Student: The target is UPF0235 protein ASD58_24225 from Burkholderiales: MSRSWCSPLPGGVRLAVQIQPNAKKTEVVGVLDDALKIKLAAQPIEGKANEALVKWLAGALGVSRSAVTLTHGQTNKKKLLEVTGVTLDDVGRLLNRSISV

The starting nanobody, numbered sequentially along its chain, is: QVQLQESGGGLVQPGGSLRLSCAASGSISSLFRIGWYRQVPGKERELVATIKDSGVTSFADSARGRFTISRGNAKNTVYLQMNNLKPEDTAVYYCWSLKYSRGIIQTWGQGTQVTVSS

The two are predicted to dock like this:
């Protein structure tokens, strides 16, 4: 079954993510509006939230931060990211687990 | 649960090389990723290099081109070859792994000191 929140790229994956800042613990809570919904342990300050999201995704997927690029939504709860060095199967594991790195 | 033990740290001159080893107590074939982080006092741990179960690697920008990561023929060992070392590479290097279970579980080694100094 194809996932509406992620798609393949050469050497990686594009992700659609929707964040909910001010959480005590970062965790994936499901899919909403074709995006992976993540509660994020970060202040709802744009630079802080974006930095925390990139850091968490890199850790959860075991890639460097430079492998994770926020391409759209720097000022929006719904964000698009590109991640190199992962497959669709790899990112699919995020949906099935709530984790704090 | 996998236990990780680092070795190969030490003192080396700028431009020198070191090879770090990480021995795992269990099979590394069940790990999603295994690799290396480093930490300078007062800073957060940062990823240096990781290798996937498929062999795909990821490197920090500071390591790319100078470091390589590999799995040994004995399936339970991962190596970090560090070349052209710089004083900025001085840190405690931790072996690290990521395993799938009810969530993603991180496991850390105890760390090995690398010091790059004249």
């Amino acid at each position: 079954m194809s996932r509406s929140w992620c798609s393949p790229l050469p050497g990686g994956v594009r992700l659609a993510v929707q964040i909910q800042p001010n959480a005590k613990k970062t965790e994936v809570v499901g899919v909403l509006d074709d995006a992976l919904k993540i509660k994020l342990a970060a202040q709802p300050i744009e630079g802080k939230a974006n930095e925390a999201l990139v850091k968490w995704l890199a850790g959860a997927l075991g890639v460097s931060r430079s492998a994770v690029t926020l391409t759209h939504g720097q000022t929006n709860k719904k964000k698009l990211l590109e991640v190199t060095g992962v497959t669709l199967d790899d990112v699919g594991r995020l949906l099935n687990r709530s984790i704090s790195v | 649960q996998v236990q990780l033990q680092e070795s190969g740290g030490g003192l080396v001159q700028p431009g020198g090389s070191l090879r770090l080893s990480c021995a795992a107590s269990g099979s590394i074939s069940s790990l999603f990723r295994i690799g290396w982080y480093r930490q300078v006092p007062g800073k957060e741990r940062e990823l240096v290099a990781t290798i996937k179960d498929s062999g795909v690697t990821s490197f920090a920008d500071s390591a790319r081109g100078r470091f390589t990561i590999s799995r040994g023929n004995a399936k339970n060992t991962v190596y970090l070859q560090m070349n052209n070392l710089k004083p900025e590479d001085t840190a405690v290097y931790y072996c690290w792994s990521l395993k799938y279970s009810r969530g993603i579980i991180q496991t850390w080694g105890q760390g090995t000191q690398v010091t790059v100094s004249s």

Tutor: Every structure and binding outcome we discuss is a computed prediction, not a measurement.

Student: Binder Ser58, in CDR2, rests against target Val63 and hydrogen-bonds to the backbone of target Ser64. True or false: S58N binds about as well as its parent, the starting design?

Tutor: False; it is predicted to bind worse, so the parent stays. No reliable pose emerges, but asparagine may be too long to reproduce serine's hydrogen bond.

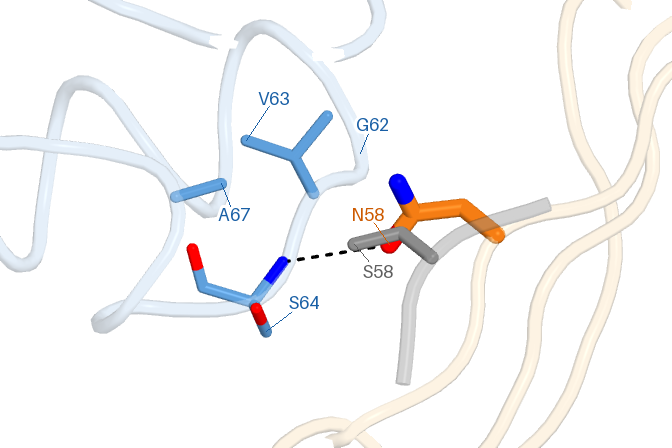
S58N beside target Val63 and Ser64, with the old side chain gray, the new one orange and target residues blue. Only one of the repeated predictions is pictured each time, with dashes for its possible hydrogen bonds; the text follows the consensus of the predictions, so the two can differ.

Student: Does S58V improve the fit against that same target pair, Val63 and Ser64?

Tutor: No, predicted binding worsens, and the binder's placement is uncertain. Valine has no hydroxyl to offer the target backbone, which probably matters. Serine stays.

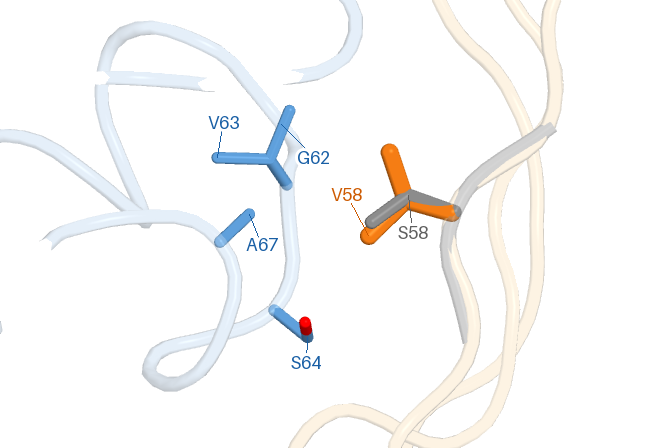
S58V laid onto the parent's pose, near target Val63 and Ser64.

Student: Binder Thr50, also in CDR2, hydrogen-bonds to the backbone of target Gly62. Is binding stronger or weaker with T50I?

Tutor: Far weaker in the prediction, with no dependable pose. Isoleucine likely crowds a polar backbone group while removing its partner, so threonine is kept.

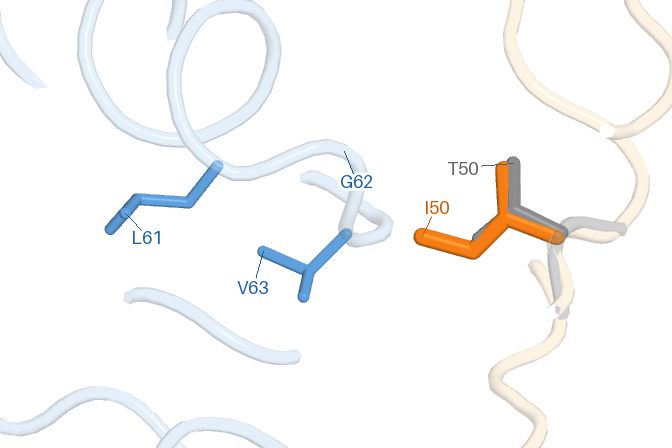
T50I laid onto the parent's pose, near target Leu61, Gly62 and Val63.

Student: In CDR1, binder Arg33 hydrogen-bonds to the target backbone at Leu61, Gly62 and Gly85. In CDR3, Ile104 touches target Ala60. True or false: R33I+I104V binds about like the parent?

Tutor: False; modelled binding is far worse, without a convincing pose, and both mutations are dropped. Losing arginine's hydrogen bonds is a plausible cause, though this design alone cannot separate the two.

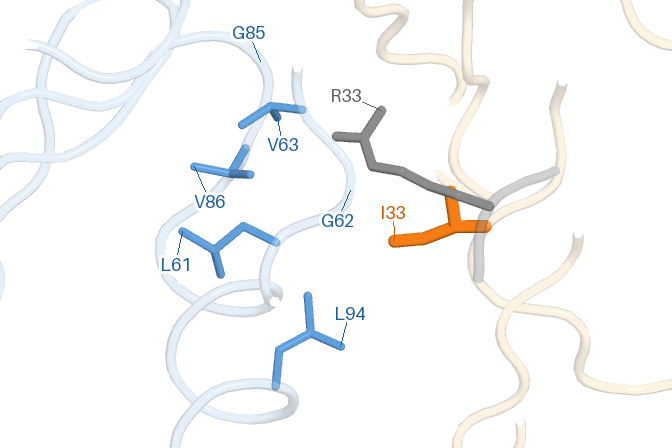
R33I beside target Leu61, Gly62 and Gly85.

Student: I104V+Q106T changes that contact with target Ala60 along with binder Gln106, which has no steady partner. Does complementarity improve?

Tutor: Yes, predicted binding improves, and this becomes the parent. Binder Val104, Phe32 and Leu98 now meet target Leu94, while binder Thr106 has no steady contact. That hydrophobic cluster may help, but neither mutation can be credited alone. Since valine is tolerated here, R33I looks the likelier culprit in the previous design.

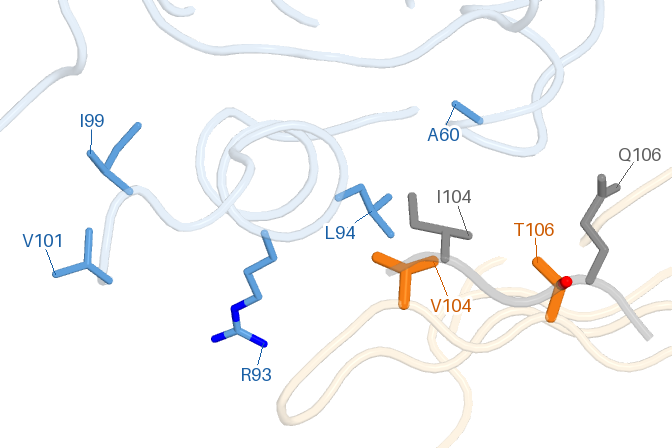
I104V+Q106T with target Ala60, Arg93, Leu94 and Ile99.

Student: Binder Leu98, in CDR3, now lies against target Leu94. Pick the word for L98W: stronger or weaker?

Tutor: Weaker, by a large computed margin, and the parent stands. The complex has no trustworthy arrangement; perhaps the rigid indole ring is too bulky for this space.

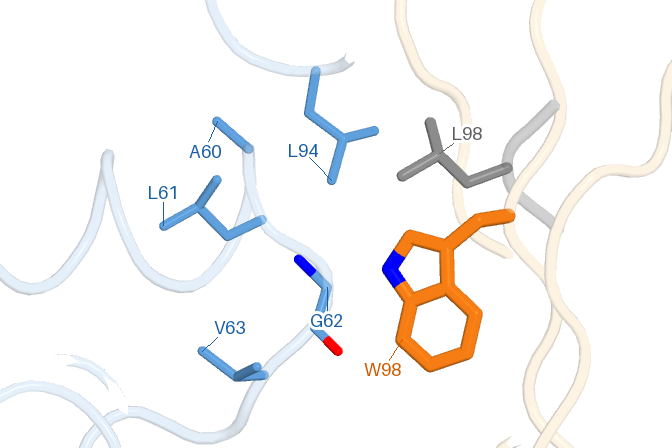
L98W among target Ala60, Leu61, Gly62 and Leu94.

Student: Binder Lys52, in CDR2, forms a salt bridge with target Asp90, and binder Val104 touches target Leu94. True or false: K52N+V104I and the parent bind about equally?

Tutor: False; it is predicted to bind better and becomes the parent. The pose shifts. Binder Asn52 hydrogen-bonds to target Asp90, and the restored Ile104 meets target Trp56 and Ala60. Binder Arg33 gains a salt bridge to Asp90 while losing its bond to target Leu61. Binder Phe32 reaches target Arg93, binder Tyr100 bonds to target Ala60's backbone, and the cluster around target Leu94 dissolves. The shorter asparagine may let arginine share Asp90, though the two mutations are not tested apart.

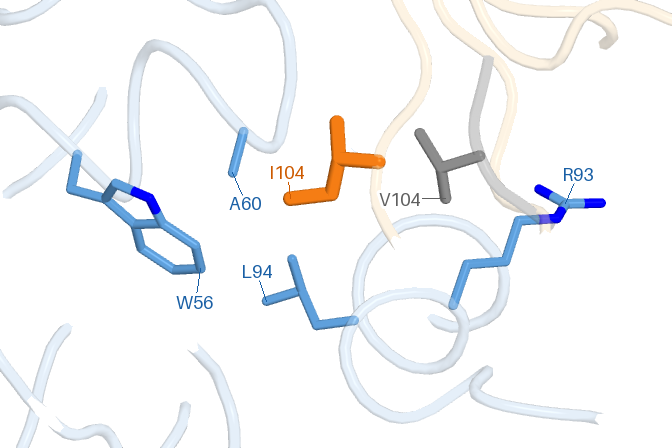
V104I with target Trp56, Ala60, Arg93 and Leu94.

Student: In this pose, binder Leu98 sits against target Leu61. Does L98R make a better match?

Tutor: Yes, modelled binding improves, and the mutation is carried forward. Arg98 hydrogen-bonds to the backbone of target Gly59 and Ala60. These lie near a helix end, where exposed carbonyl oxygens likely suit a positive hydrogen-bond donor. Binder Tyr100 moves from target Ala60 and Arg93 to Asn96. Binder Ile104 leaves Ala60 for Arg93 and pairs backbone to backbone with target Ser98.

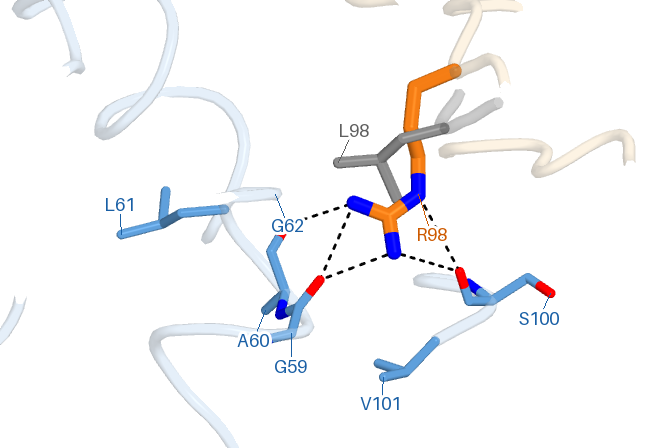
L98R beside target Gly59, Ala60 and Leu61.

Student: Binder Lys99 and Ile105, in CDR3, have no lasting target contacts. True or false: K99R+I105T binds about as well as the parent?

Tutor: True, they are predicted to be about equal, and the parent is retained. Arg99 finds no steady partner and Thr105 only grazes target Ser100, so these side chains probably contribute little.

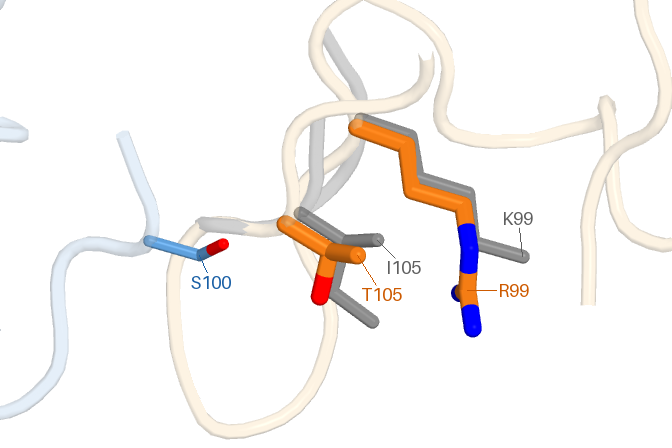
K99R+I105T with target Ser100.

Student: Binder Phe32, in CDR1, leans on target Arg93. Does F32Y improve complementarity?

Tutor: No, computed binding is essentially unchanged, so phenylalanine stays. Tyrosine leans on the same arginine, and its hydroxyl apparently adds nothing useful.

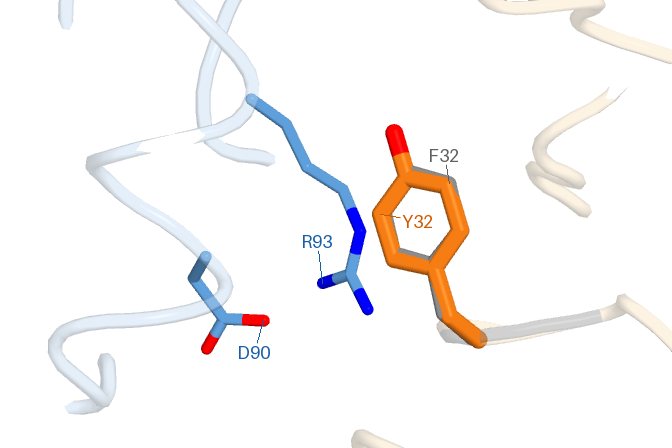
F32Y beside target Asp90 and Arg93.

Student: R98Q replaces the binder arginine that bonds to the backbone of target Gly59 and Ala60. Stronger or weaker?

Tutor: Much weaker, the prediction says, with no settled pose. Glutamine can donate hydrogen bonds but is shorter and neutral, suggesting that a polar residue here needs arginine's reach or charge. Arginine remains.

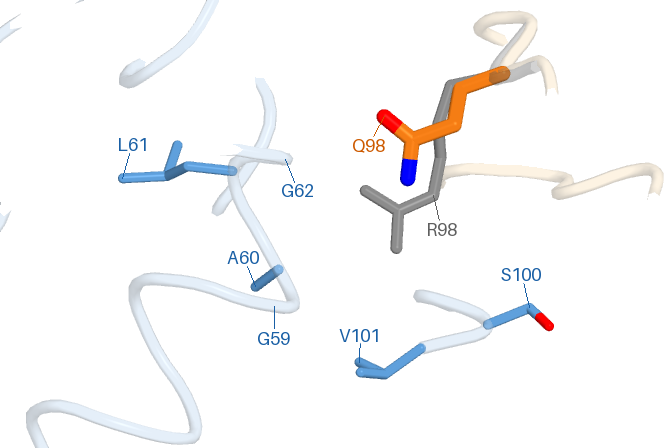
R98Q laid onto the parent's pose, near target Gly59 and Ala60.

Student: N52L+R98Y changes that same arginine and the binder asparagine bonded to target Asp90. True or false: binding stays about equal?

Tutor: False; it is predicted to be far worse, and the pair is discarded. No credible pose shows why. Leucine cannot hydrogen-bond to aspartate through its side chain, and tyrosine brings a bulky, uncharged ring, so either could be responsible.

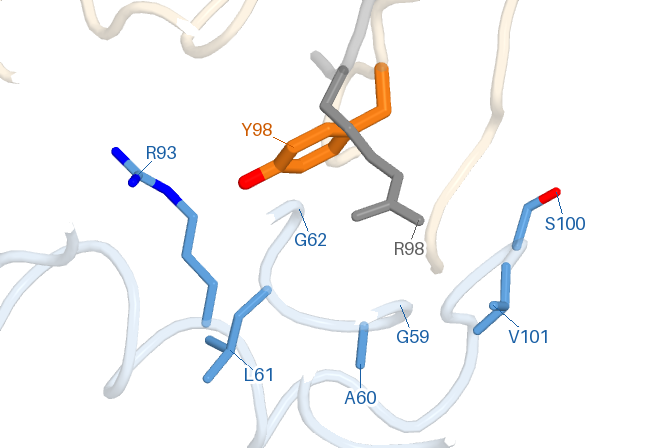
R98Y laid onto the parent's pose, near target Gly59, Ala60 and Arg93.

Student: Binder Ser58 still contacts target Val63 and Ser64, and binder Thr106 by now hydrogen-bonds to target Ser100's backbone. Does S58D+T106E improve the fit?

Tutor: No, expected binding falls sharply, the placement is unreliable, and the parent stays. Both mutations swap a hydroxyl for a carboxylate, which cannot donate a hydrogen bond and may be costly to bury against backbone.

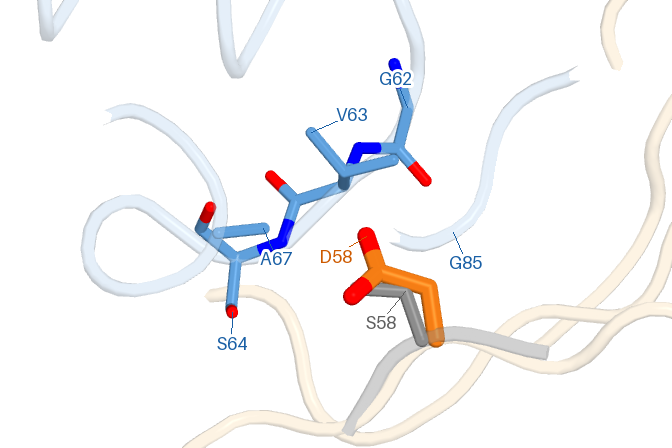
S58D laid onto the parent's pose, near target Val63, Ser64 and Gly85.

Student: S58F+Y100R alters that serine together with binder Tyr100, which lies against target Asn96. Stronger or weaker?

Tutor: Far weaker as modelled, with no clear pose, so neither is kept. Phenylalanine probably cannot fit serine's place, but the arginine's share of the loss is unknown.

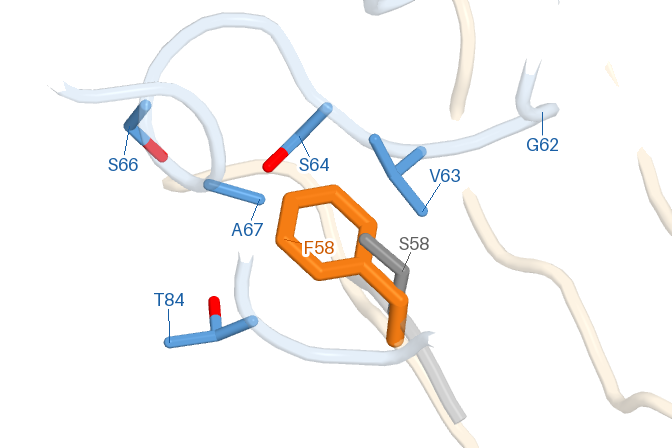
S58F laid onto the parent's pose, near target Val63, Ser64 and Thr84.

Student: Binder Phe32 rests on target Arg93, while Gly103 in CDR3 just brushes target Asn96 and Ser98. True or false: F32A+G103T binds about like the parent?

Tutor: True, according to the prediction, and the parent stands. Ala32 still touches target Arg93, and Thr103 skims target Arg97. Binder Tyr100 moves from target Asn96 to Arg93, and binder Ile104 loses its backbone bond to target Ser98. The ring at position 32 seems dispensable, unless threonine compensates.

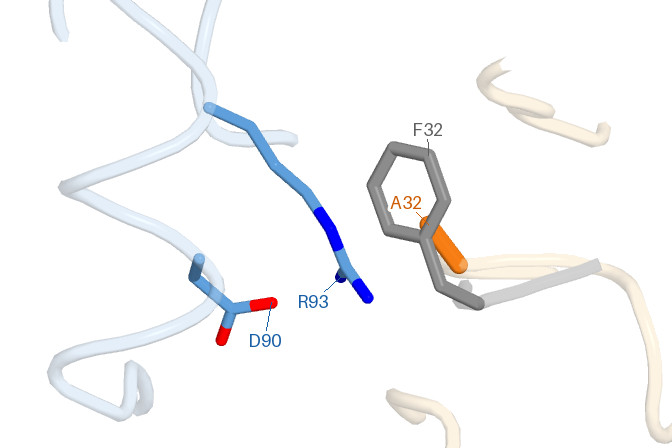
F32A beside target Asp90 and Arg93.

Student: F32R+S58G replaces the binder's ring on target Arg93 and its serine on target Val63 and Ser64. Does complementarity improve?

Tutor: No, predicted binding is much worse, without a dependable pose, and both are dropped. Glycine removes the hydroxyl, and the new arginine might repel target Arg93. Their effects cannot be separated.

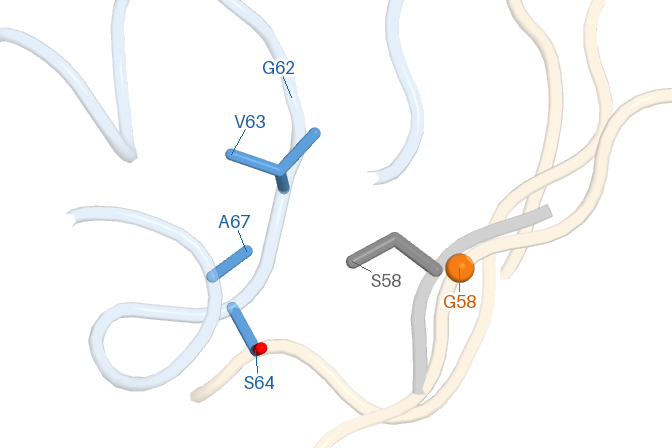
S58G laid onto the parent's pose, near target Val63 and Ser64.

Student: Binder Arg33 bonds to the backbone of target Gly62 and Gly85 and pairs with target Asp90. With the same serine mutation, is R33L+S58G stronger or weaker?

Tutor: Far weaker in the prediction, so the parent stays. The binder cannot be placed reliably, plausibly because two polar anchors disappear at once.

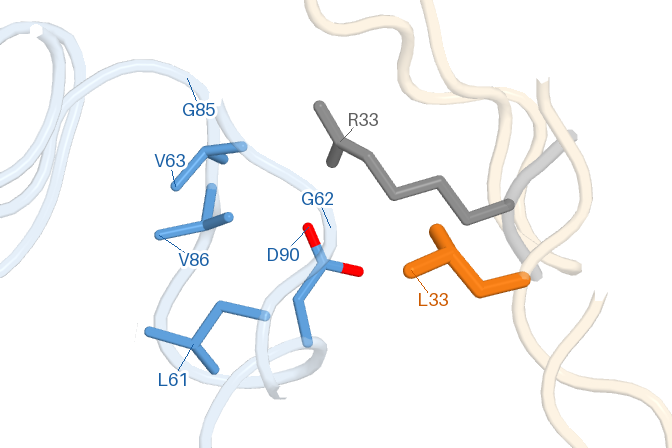
R33L among target Gly62, Gly85 and Asp90.

Student: Which design is best overall?

Tutor: The one carrying K52N+L98R+Q106T, with position 104 back at isoleucine. It is predicted to bind far better than the start, with a confidently modelled interface: QVQLQESGGGLVQPGGSLRLSCAASGSISSLFRIGWYRQVPGKERELVATINDSGVTSFADSARGRFTISRGNAKNTVYLQMNNLKPEDTAVYYCWSRKYSRGIITTWGQGTQVTVSS

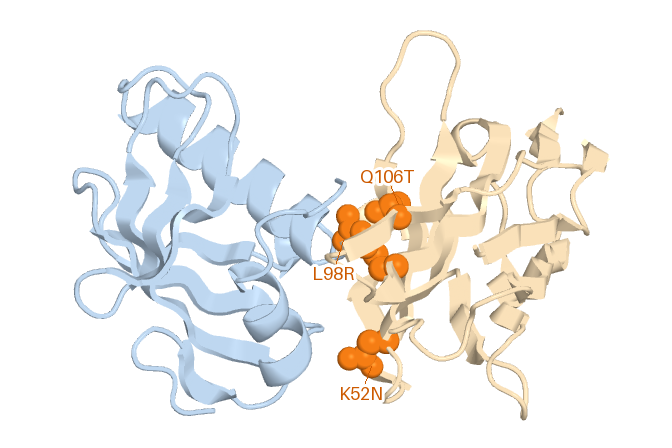
The final complex, with the target pale blue, the binder pale orange and the side chains of K52N+L98R+Q106T as orange spheres.

Student: What does this target want from a binder?

Tutor: The predictions favor hydrogen bonds to its exposed backbone. Small hydroxyl residues, binder Thr50 and Ser58, suit the target loop from Gly62 to Ser64. Long, positive donors suit the adjoining backbone: binder Arg98 at target Gly59 and Ala60, and probably binder Arg33 at target Gly62 and Gly85. Binder Arg33 and Asn52 also share target Asp90.

Binder Ile104 and Thr106 hold the target's tail around Ser100. Binder Leu47 and Trp96 cover target Gly62, while framework Glu44 and Asp61 meet target Lys55 and Ser66, although no mutation tests these four binder residues.

Binder positions 99, 103 and 105 appear tolerant, as does 32 for tyrosine or alanine. The predictions argue against replacing Ser58, making 50 hydrophobic, or putting glutamine or an aromatic ring at 98. Paired mutations also suggest, less firmly, avoiding hydrophobic side chains at 33 and 52.